User: The target is a lipocalin-like domain-containing protein from Chitinophaga.

Target sequence: MKKLLFSAAVAALFFTACKKDDDNSNKGSFTVNGKTYVTNYGYESIDASEGNGWGDIAFFSDNLTTLNSETYTGTVHYVDLGIDTLIDGATYTYLSSGDASYDKTKNFYYAEVEANMKLVNGSWVSSADEVELYSPNSGTVTVKKSGSDYTVSYNLKYDDNVTVTGSYSGTLSKE

Starting minibinder: MAEEKIKKLLEIVDKAKKEAPDLPLSGDVRKEMQKIMKELSVADVKEFYIKLMKKHPNFNPNSFGLELRLGKLKAEK

Predicted structure:
Amino acid sequence: MKKLLFSAAVAALFFTACKKDDDNSNKGSFTVNGKTYVTNYGYESIDASEGNGWGDIAFFSDNLTTLNSETYTGTVHYVDLGIDTLIDGATYTYLSSGDASYDKTKNFYYAEVEANMKLVNGSWVSSADEVELYSPNSGTVTVKKSGSDYTVSYNLKYDDNVTVTGSYSGTLSKE
Amino acid sequence: MAEEKIKKLLEIVDKAKKEAPDLPLSGDVRKEMQKIMKELSVADVKEFYIKLMKKHPNFNPNSFGLELRLGKLKAEK
């Protein structure tokens, strides 16, 4: 029943808020379709020396630097935000990169959300609970800095009234 | 079969970069490419990654979430 999924969303938000002591090790999560997914590993590729001038940050459920892609069996969740600056105190709004008003200090151009992406020995297997969201209709990304730590919050709206909310607080490893 | 999928992936990028060379790939293009990459082994995605970076050295491979990152990681080992 669709309504049962929304009940899980409320429980997940309450669970996150009520586990302060257990959450000392949790750096981030996102909620979509009433379910919350932990994303404790943050990455950035904003230095454009190897790109076409468009960067991103990403929050993963798994440590990509230690993952053996050829043998990995497990489930991955992640958010990937197309963003080119991380200004302390900024709130970025979604705009298509082709929009004439696009401003790298005020906008982000992309937000992919994936949950329950399963691999068996390095090969994708489909599952009924996969979430794959690529192009939001609107959203905000808010950035705070404290020393080498970032706090990033995001609120994203996709087709069919699907909303994703999440955060990450910690370092961002250079990719 | 994998060769045809890699060829299709390269053609998608070639077309997108011809149409808008200064812009990142759109979300619709990324969605289509990720569907194809999920049908490939990590070794085949690695082959795609190598060919992609030869044709488009300024492309940011990390902007494709997990799929292209797996191919990049295998190529770097």
């Amino acid at each position: 029943m669709k309504k049962l999924l929304f009940s899980a969303a409320v429980a997940a938000l309450f669970f996150t808020a009520c586990k302060k002591d257990d959450d000392n090790s949790n750096k981030g999560s996102f909620t979509v379709n009433g379910k919350t997914y932990v994303t404790n590993y943050g990455y950035e590729s904003i230095d454009a020396s190897e790109g076409n001038g468009w960067g991103d940050i990403a929050f993963f459920s798994d440590n990509l630097t230690t993952l053996n892609s050829e043998t990995y069996t497990g489930t991955v969740h992640y958010v990937d935000l197309g963003i080119d600056t991380l200004i302390d105190g900024a709130t970025y709004t979604y705009l298509s990169s082709g929009d004439a008003s696009y401003d790298k200090t005020k906008n982000f151009y992309y937000a992919e959300v994936e949950a329950n992406m399963k691999l068996v020995n390095g090969s994708w297997v489909s599952s009924a609970d996969e979430v794959e969201l690529y192009s939001p209709n609107s959203g905000t990304v808010t950035v705070k800095k404290s020393g080498s730590d970032y706090t990033v919050s995001y609120n994203l709206k996709y087709d069919d009234n699907v909303t994703v909310t999440g955060s990450y607080s910690g370092t961002l490893s250079k990719e | 079969m994998a060769e045809e999928k890699i060829k299709k992936l390269l053609e998608i990028v070639d077309k997108a970069k011809k149409e808008a060379p200064d812009l990142p790939l759109s979300g619709d293009v990324r969605k289509e490419m990720q569907k194809i990459m999920k049908e490939l082994s990590v070794a085949d995605v690695k082959e795609f990654y190598i060919k992609l970076m030869k044709k488009h050295p300024n492309f940011n491979p990390n902007s494709f979430g997990l799929e292209l990152r797996l191919g990049k990681l295998k190529a770097e080992k």

Reply: All the structures here are computed models, and the binding outcomes are predicted from them rather than measured.

User: What does G65L do to the starting binder?

Reply: Computed binding goes down. The binder's Gly65, in the loop just before helix 4, makes a backbone hydrogen bond to the target's Asp80. Leucine loses that bond and only grazes the target's Glu112. Nearby, the binder's Arg69 parts from the target's Asp56, Asp80 and Phe60. A bulky side chain probably fits this loop poorly, and the starting design remains the current lead.

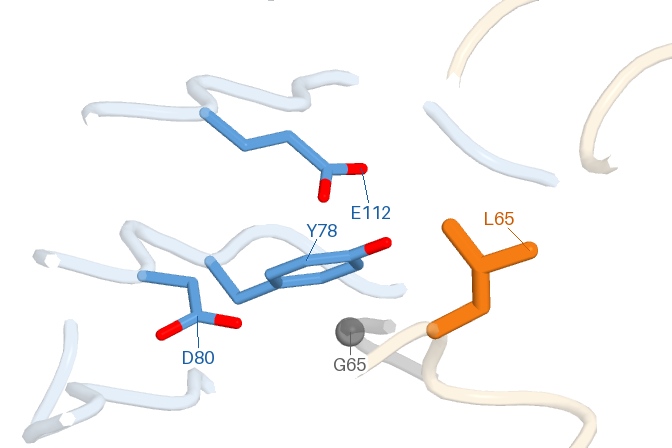
Close-up of G65L with the target's Tyr78, Asp80 and Glu112, showing the old side chain in gray, the new one in orange and target residues in blue. Each close-up shows one of several predicted models, with close polar atoms joined by dashes; some don't hold up in repeat predictions, and the text doesn't count them.

User: What about D22N?

Reply: Predicted binding holds steady, so the edit is not kept. This binder loop residue hydrogen-bonds to the target's Trp54 through its backbone, which aspartate and asparagine do equally. The negative charge seems to matter little.

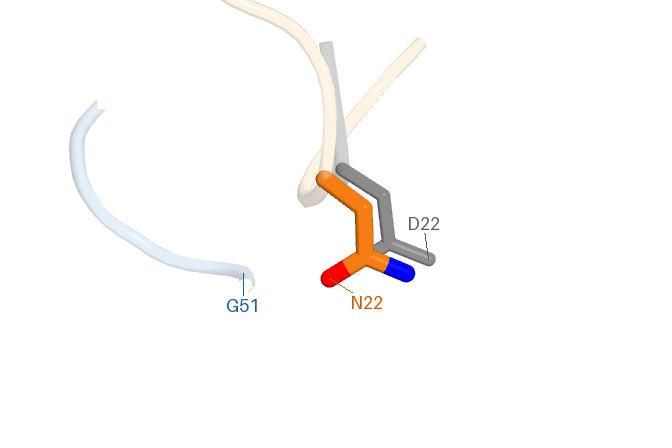
Close-up of D22N with the target's Gly51.

User: How does R69A fare?

Reply: Computed binding stays about level, and the current lead is unchanged. From helix 4, the binder's Arg69 forms salt bridges with the target's Asp56, Asp80 and Glu175 and rests against Phe60. Alanine gives these up and merely brushes the target's Leu64, while the binder's Lys46 gains a salt bridge to the target's Glu70. Arginine looks well matched to that acidic patch, but the cost of stripping water from the charges may cancel much of the benefit.

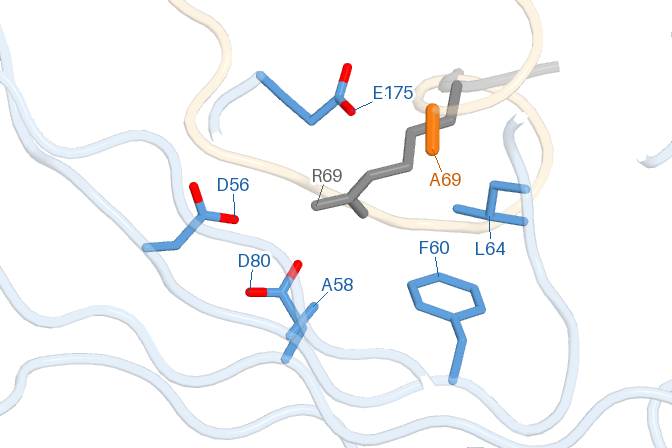
Close-up of R69A with the target's Asp56, Ala58, Phe60, Leu64, Asp80 and Glu175.

User: And R69I, at the same position?

Reply: It makes no real difference to predicted binding and is set aside. Isoleucine also forfeits the salt bridges, keeping just a glancing contact with the target's Ser69. The binder settles in a different position, and its Leu66 loses the target's Val76, Tyr78 and Trp124. The contacts don't explain why these losses cost so little.

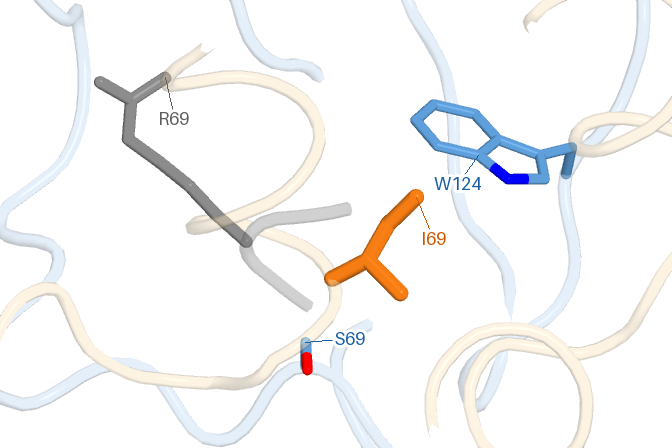
Close-up of R69I with the target's Ser69 and Trp124, the old binder laid onto the new pose.

User: What happens with N58K?

Reply: Computed binding is essentially unchanged, so Asn58 stays. This binder loop residue skims the target's Glu50, Gly51 and Asn52, and lysine similarly skims Glu50, Asn52 and Gly53. Its positive charge could pair with Glu50, but no salt bridge forms.

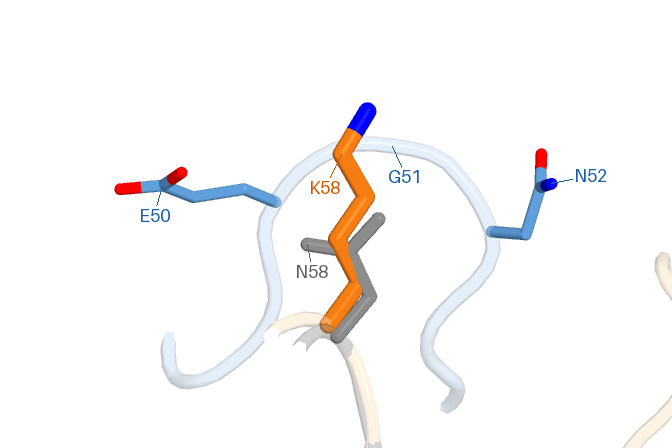
Close-up of N58K with the target's Glu50, Gly51 and Asn52.

User: What is the effect of F64W?

Reply: The edit is predicted to be neutral and is left out. The binder's Phe64, in the loop before helix 4, has only faint contact with the target's Tyr78, Asp80 and Glu112. Tryptophan just brushes Asp80, so the larger ring finds no surface to lie against.

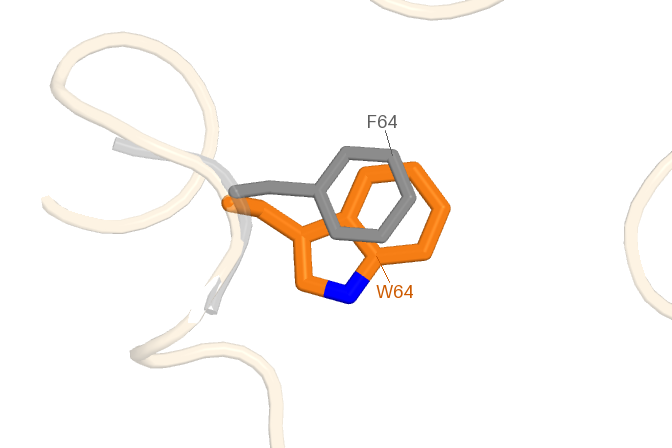
Close-up of F64W, with no target residue near enough to be drawn.

User: How about G65S?

Reply: Predicted binding is much the same, and the current lead keeps its glycine. Serine loses the backbone hydrogen bond to the target's Asp80 and sits loosely by Tyr78 and Glu112. Leucine loses that bond too, so its penalty more likely comes from its size or greasy character than from the missing bond.

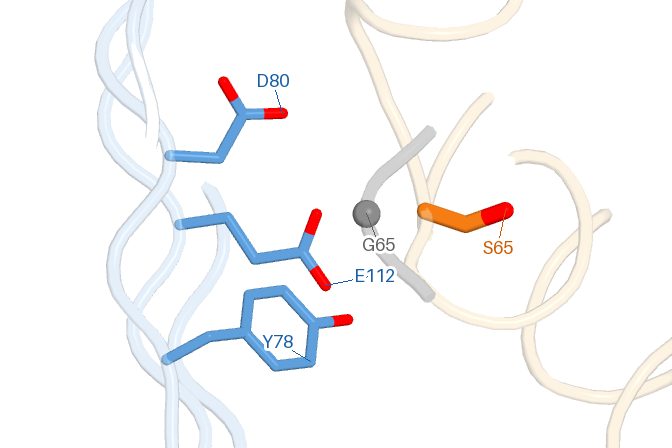
Close-up of G65S with the target's Tyr78, Asp80 and Glu112.

User: What does F64V do?

Reply: It is predicted to boost binding, and this design becomes the current lead. Valine has even less contact than phenylalanine, only grazing the target's Glu112, and the gains appear elsewhere. The binder's Val42 and Lys46 meet the target's Glu70, the lysine through a salt bridge. The binder's Leu66 reaches the target's Glu114, though it loses its backbone hydrogen bond to Tyr78. Since tryptophan brings no benefit, a smaller side chain here may let the neighboring helices seat better.

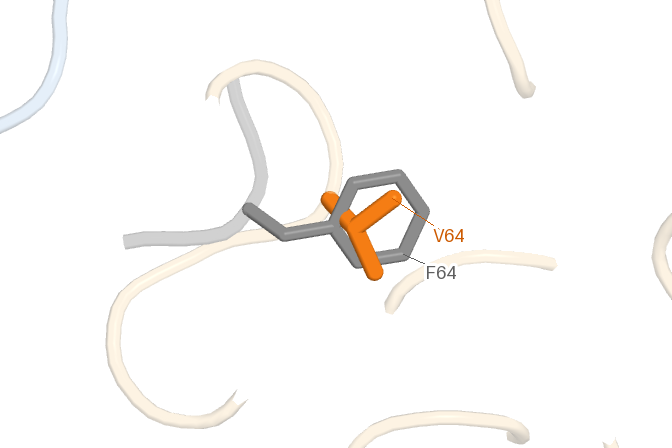
Close-up of F64V, with no target residue near enough to be drawn.

User: With Val64 in place, what about V42L?

Reply: Computed binding hardly moves, so Val42 is retained. In helix 3 of the binder, it nestles against the target's Ser69, Glu70 and Gly122, with a backbone hydrogen bond to Gly122. Leucine keeps that bond and extends to Leu119 and Trp124, but lets go of Glu70, while the binder's Leu70 loses the target's Ser69. The new hydrophobic contacts may simply offset the lost ones.

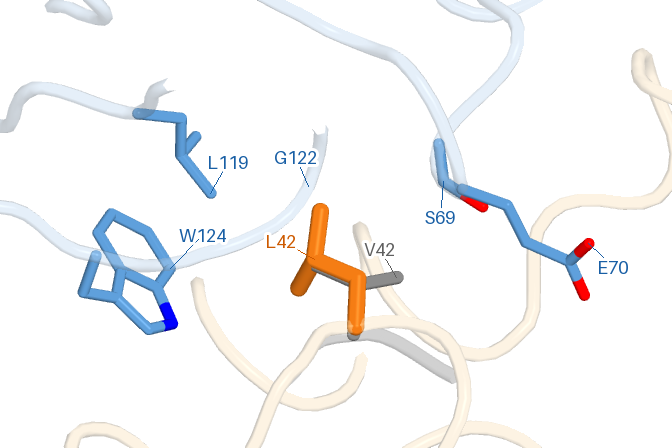
Close-up of V42L with the target's Ser69, Glu70, Leu119, Gly122 and Trp124.

User: How does K46N turn out?

Reply: Predicted binding stays where it is, and the edit is dropped. The binder's Lys46, in helix 3, forms a salt bridge with the target's Glu70, whereas the shorter, neutral asparagine has no lasting contact. The binder's Leu73 picks up the target's Ser69. The bridge looks dispensable, so it probably doesn't account for the F64V gain.

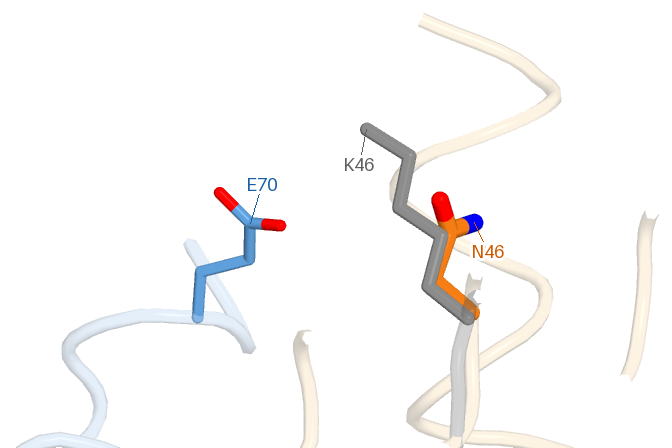
Close-up of K46N with the target's Glu70.

User: And K31W?

Reply: There is no clear change in computed binding, and the current lead stands. The binder's Lys31, in helix 2, lies against the target's Tyr134, and tryptophan does likewise. Elsewhere, the binder's Leu66 loses the target's Met117. Lysine's hydrocarbon stretch seems to serve the tyrosine as well as an aromatic ring does.

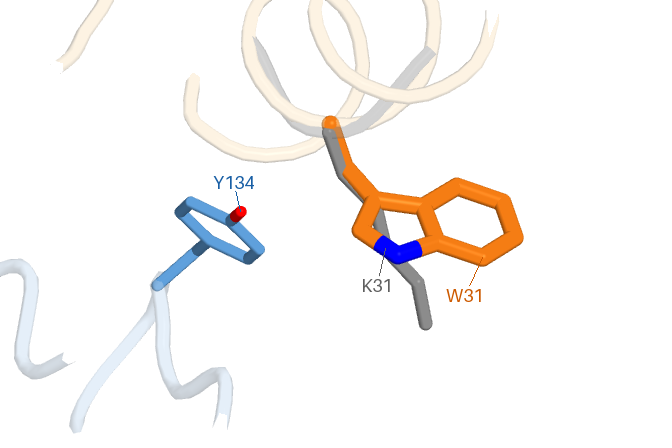
Close-up of K31W with the target's Tyr134.

User: What comes of N60M?

Reply: Computed binding goes down sharply, so Asn60 stays. From its loop in the binder, it hydrogen-bonds to the backbone of the target's Trp54. Methionine has no amide to do this and finds no stable contact. The binder moves on the target, its Gln34 losing a hydrogen bond to the target's Glu112 and its Asn62 losing those to Ser45 and Glu175. This suggests that Asn60 anchors the loop and helps align a wider polar network.

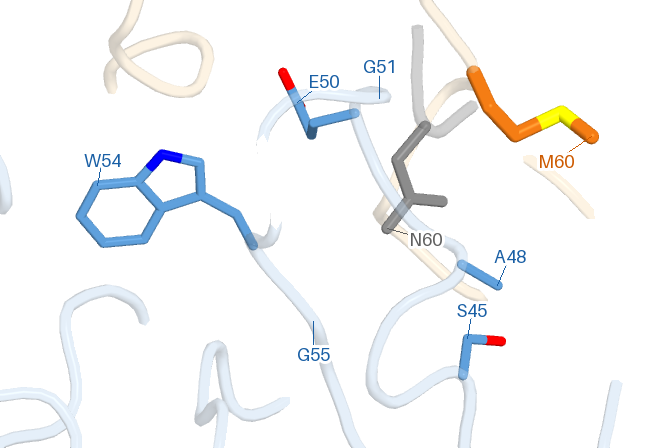
Close-up of N60M with the target's Ser45, Ala48, Glu50, Gly51, Trp54 and Gly55.

User: What does K38R do?

Reply: Predicted binding is about equal, and the edit is not carried forward. In the current lead, Lys38 of helix 2 lies along the target's Met117 and Trp124 and forms salt bridges with Glu130 and Glu132. Arginine reproduces all of this, as suits another long side chain with a positive tip.

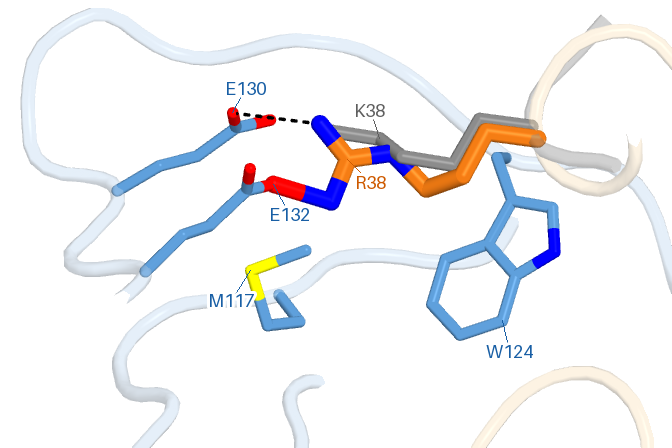
Close-up of K38R with the target's Met117, Trp124, Glu130 and Glu132.

User: What about K74E?

Reply: Computed binding goes up, making this design the current lead. The binder's Lys74, in helix 4, has by now only a light contact with the target's Leu67. Glutamate hydrogen-bonds to the target's Ser69, including its backbone, and rests against Glu70 despite their like charges. The binder's Lys77 gains a hydrogen bond to the backbone of the target's Leu67, and its Ser63 meets Tyr110, while its Leu70 loses a backbone bond to Ser69. Glutamate can accept hydrogen bonds where lysine's side chain only donates, and that plausibly outweighs the repulsion.

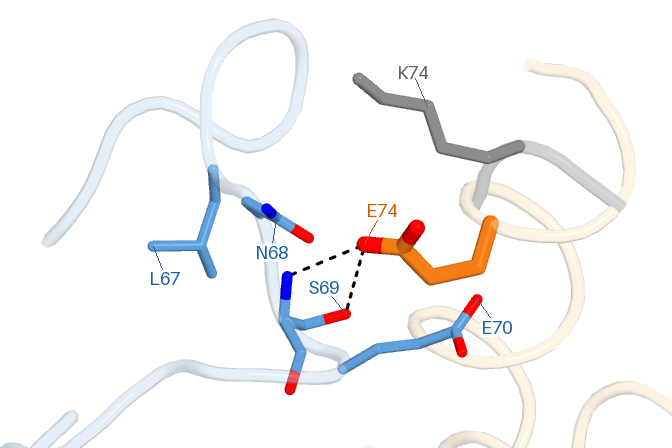
Close-up of K74E with the target's Leu67, Asn68, Ser69 and Glu70.

User: With Val64 and Glu74 in place, how does F59R do?

Reply: It is predicted to diminish binding and is discarded. The binder's Phe59, a loop residue, only skirts the target's Glu50 and Gly51, while arginine lies against Trp54. However, the binder's Asp22 loses its backbone hydrogen bond to Trp54, and its Pro24 leaves the target's Ser97 and Tyr109, gaining Gly53. Arginine appears to make its contact at the expense of this neighboring loop.

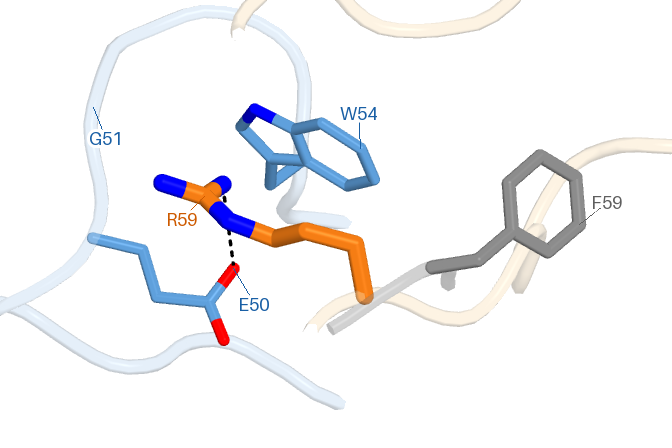
Close-up of F59R with the target's Glu50, Gly51 and Trp54.

User: And V29T?

Reply: Computed binding is little affected, so the current lead keeps Val29. Neither valine nor the similarly shaped threonine engages the target consistently from this spot in helix 2. The binder's Glu67 is no longer close to the target's like-charged Glu132, but that brings no evident benefit.

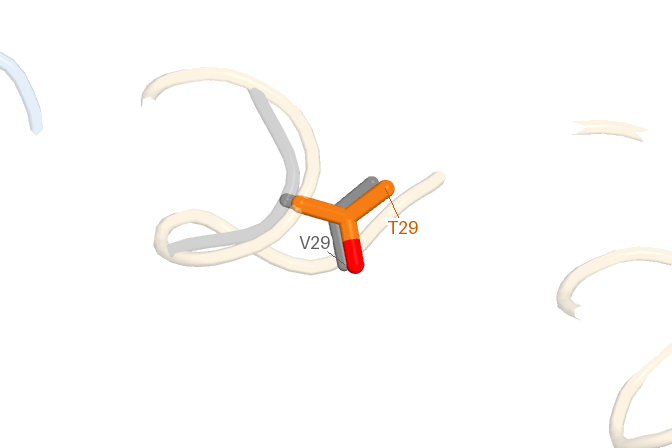
Close-up of V29T, with no target residue near enough to be drawn.

User: Which design is best overall?

Reply: The one carrying F64V and K74E. Its predicted binding is far better than the starting design's, and its interface is modeled with confidence.

Final sequence: MAEEKIKKLLEIVDKAKKEAPDLPLSGDVRKEMQKIMKELSVADVKEFYIKLMKKHPNFNPNSVGLELRLGKLEAEK

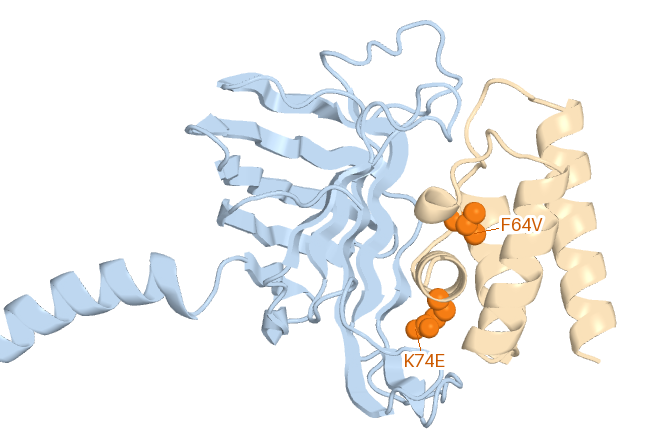
The whole final complex, with the target in pale blue, the binder in pale orange and the side chains that differ from the start as orange spheres.

User: What does this target want from a binder?

Reply: The predictions favor keeping the binder's Asn60, whose amide bonds to the backbone of the target's Trp54. They also favor valine over an aromatic ring at binder position 64, glycine or serine at 65, and glutamate at 74 to hydrogen-bond with the target's Ser69.

Binder position 38 suits lysine or arginine, lying across the target's Met117 and Trp124 toward Glu130 and Glu132. Position 42 takes valine or leucine beside the target's Gly122. The modeled interface also rests on the binder's Pro24, Leu66 and Leu70 against aromatic target residues, and on hydrogen bonds from its Gln34 and Asn62, though no edit tests these directly.

The predictions argue against methionine at binder position 60, leucine at 65 and arginine at 59, each of which disturbs contacts beyond its own. Although the target's surface is acidic, they give little reason to add positive charge for its own sake, since the salt bridges of the binder's Arg69 and Lys46 can each go with little change in computed binding.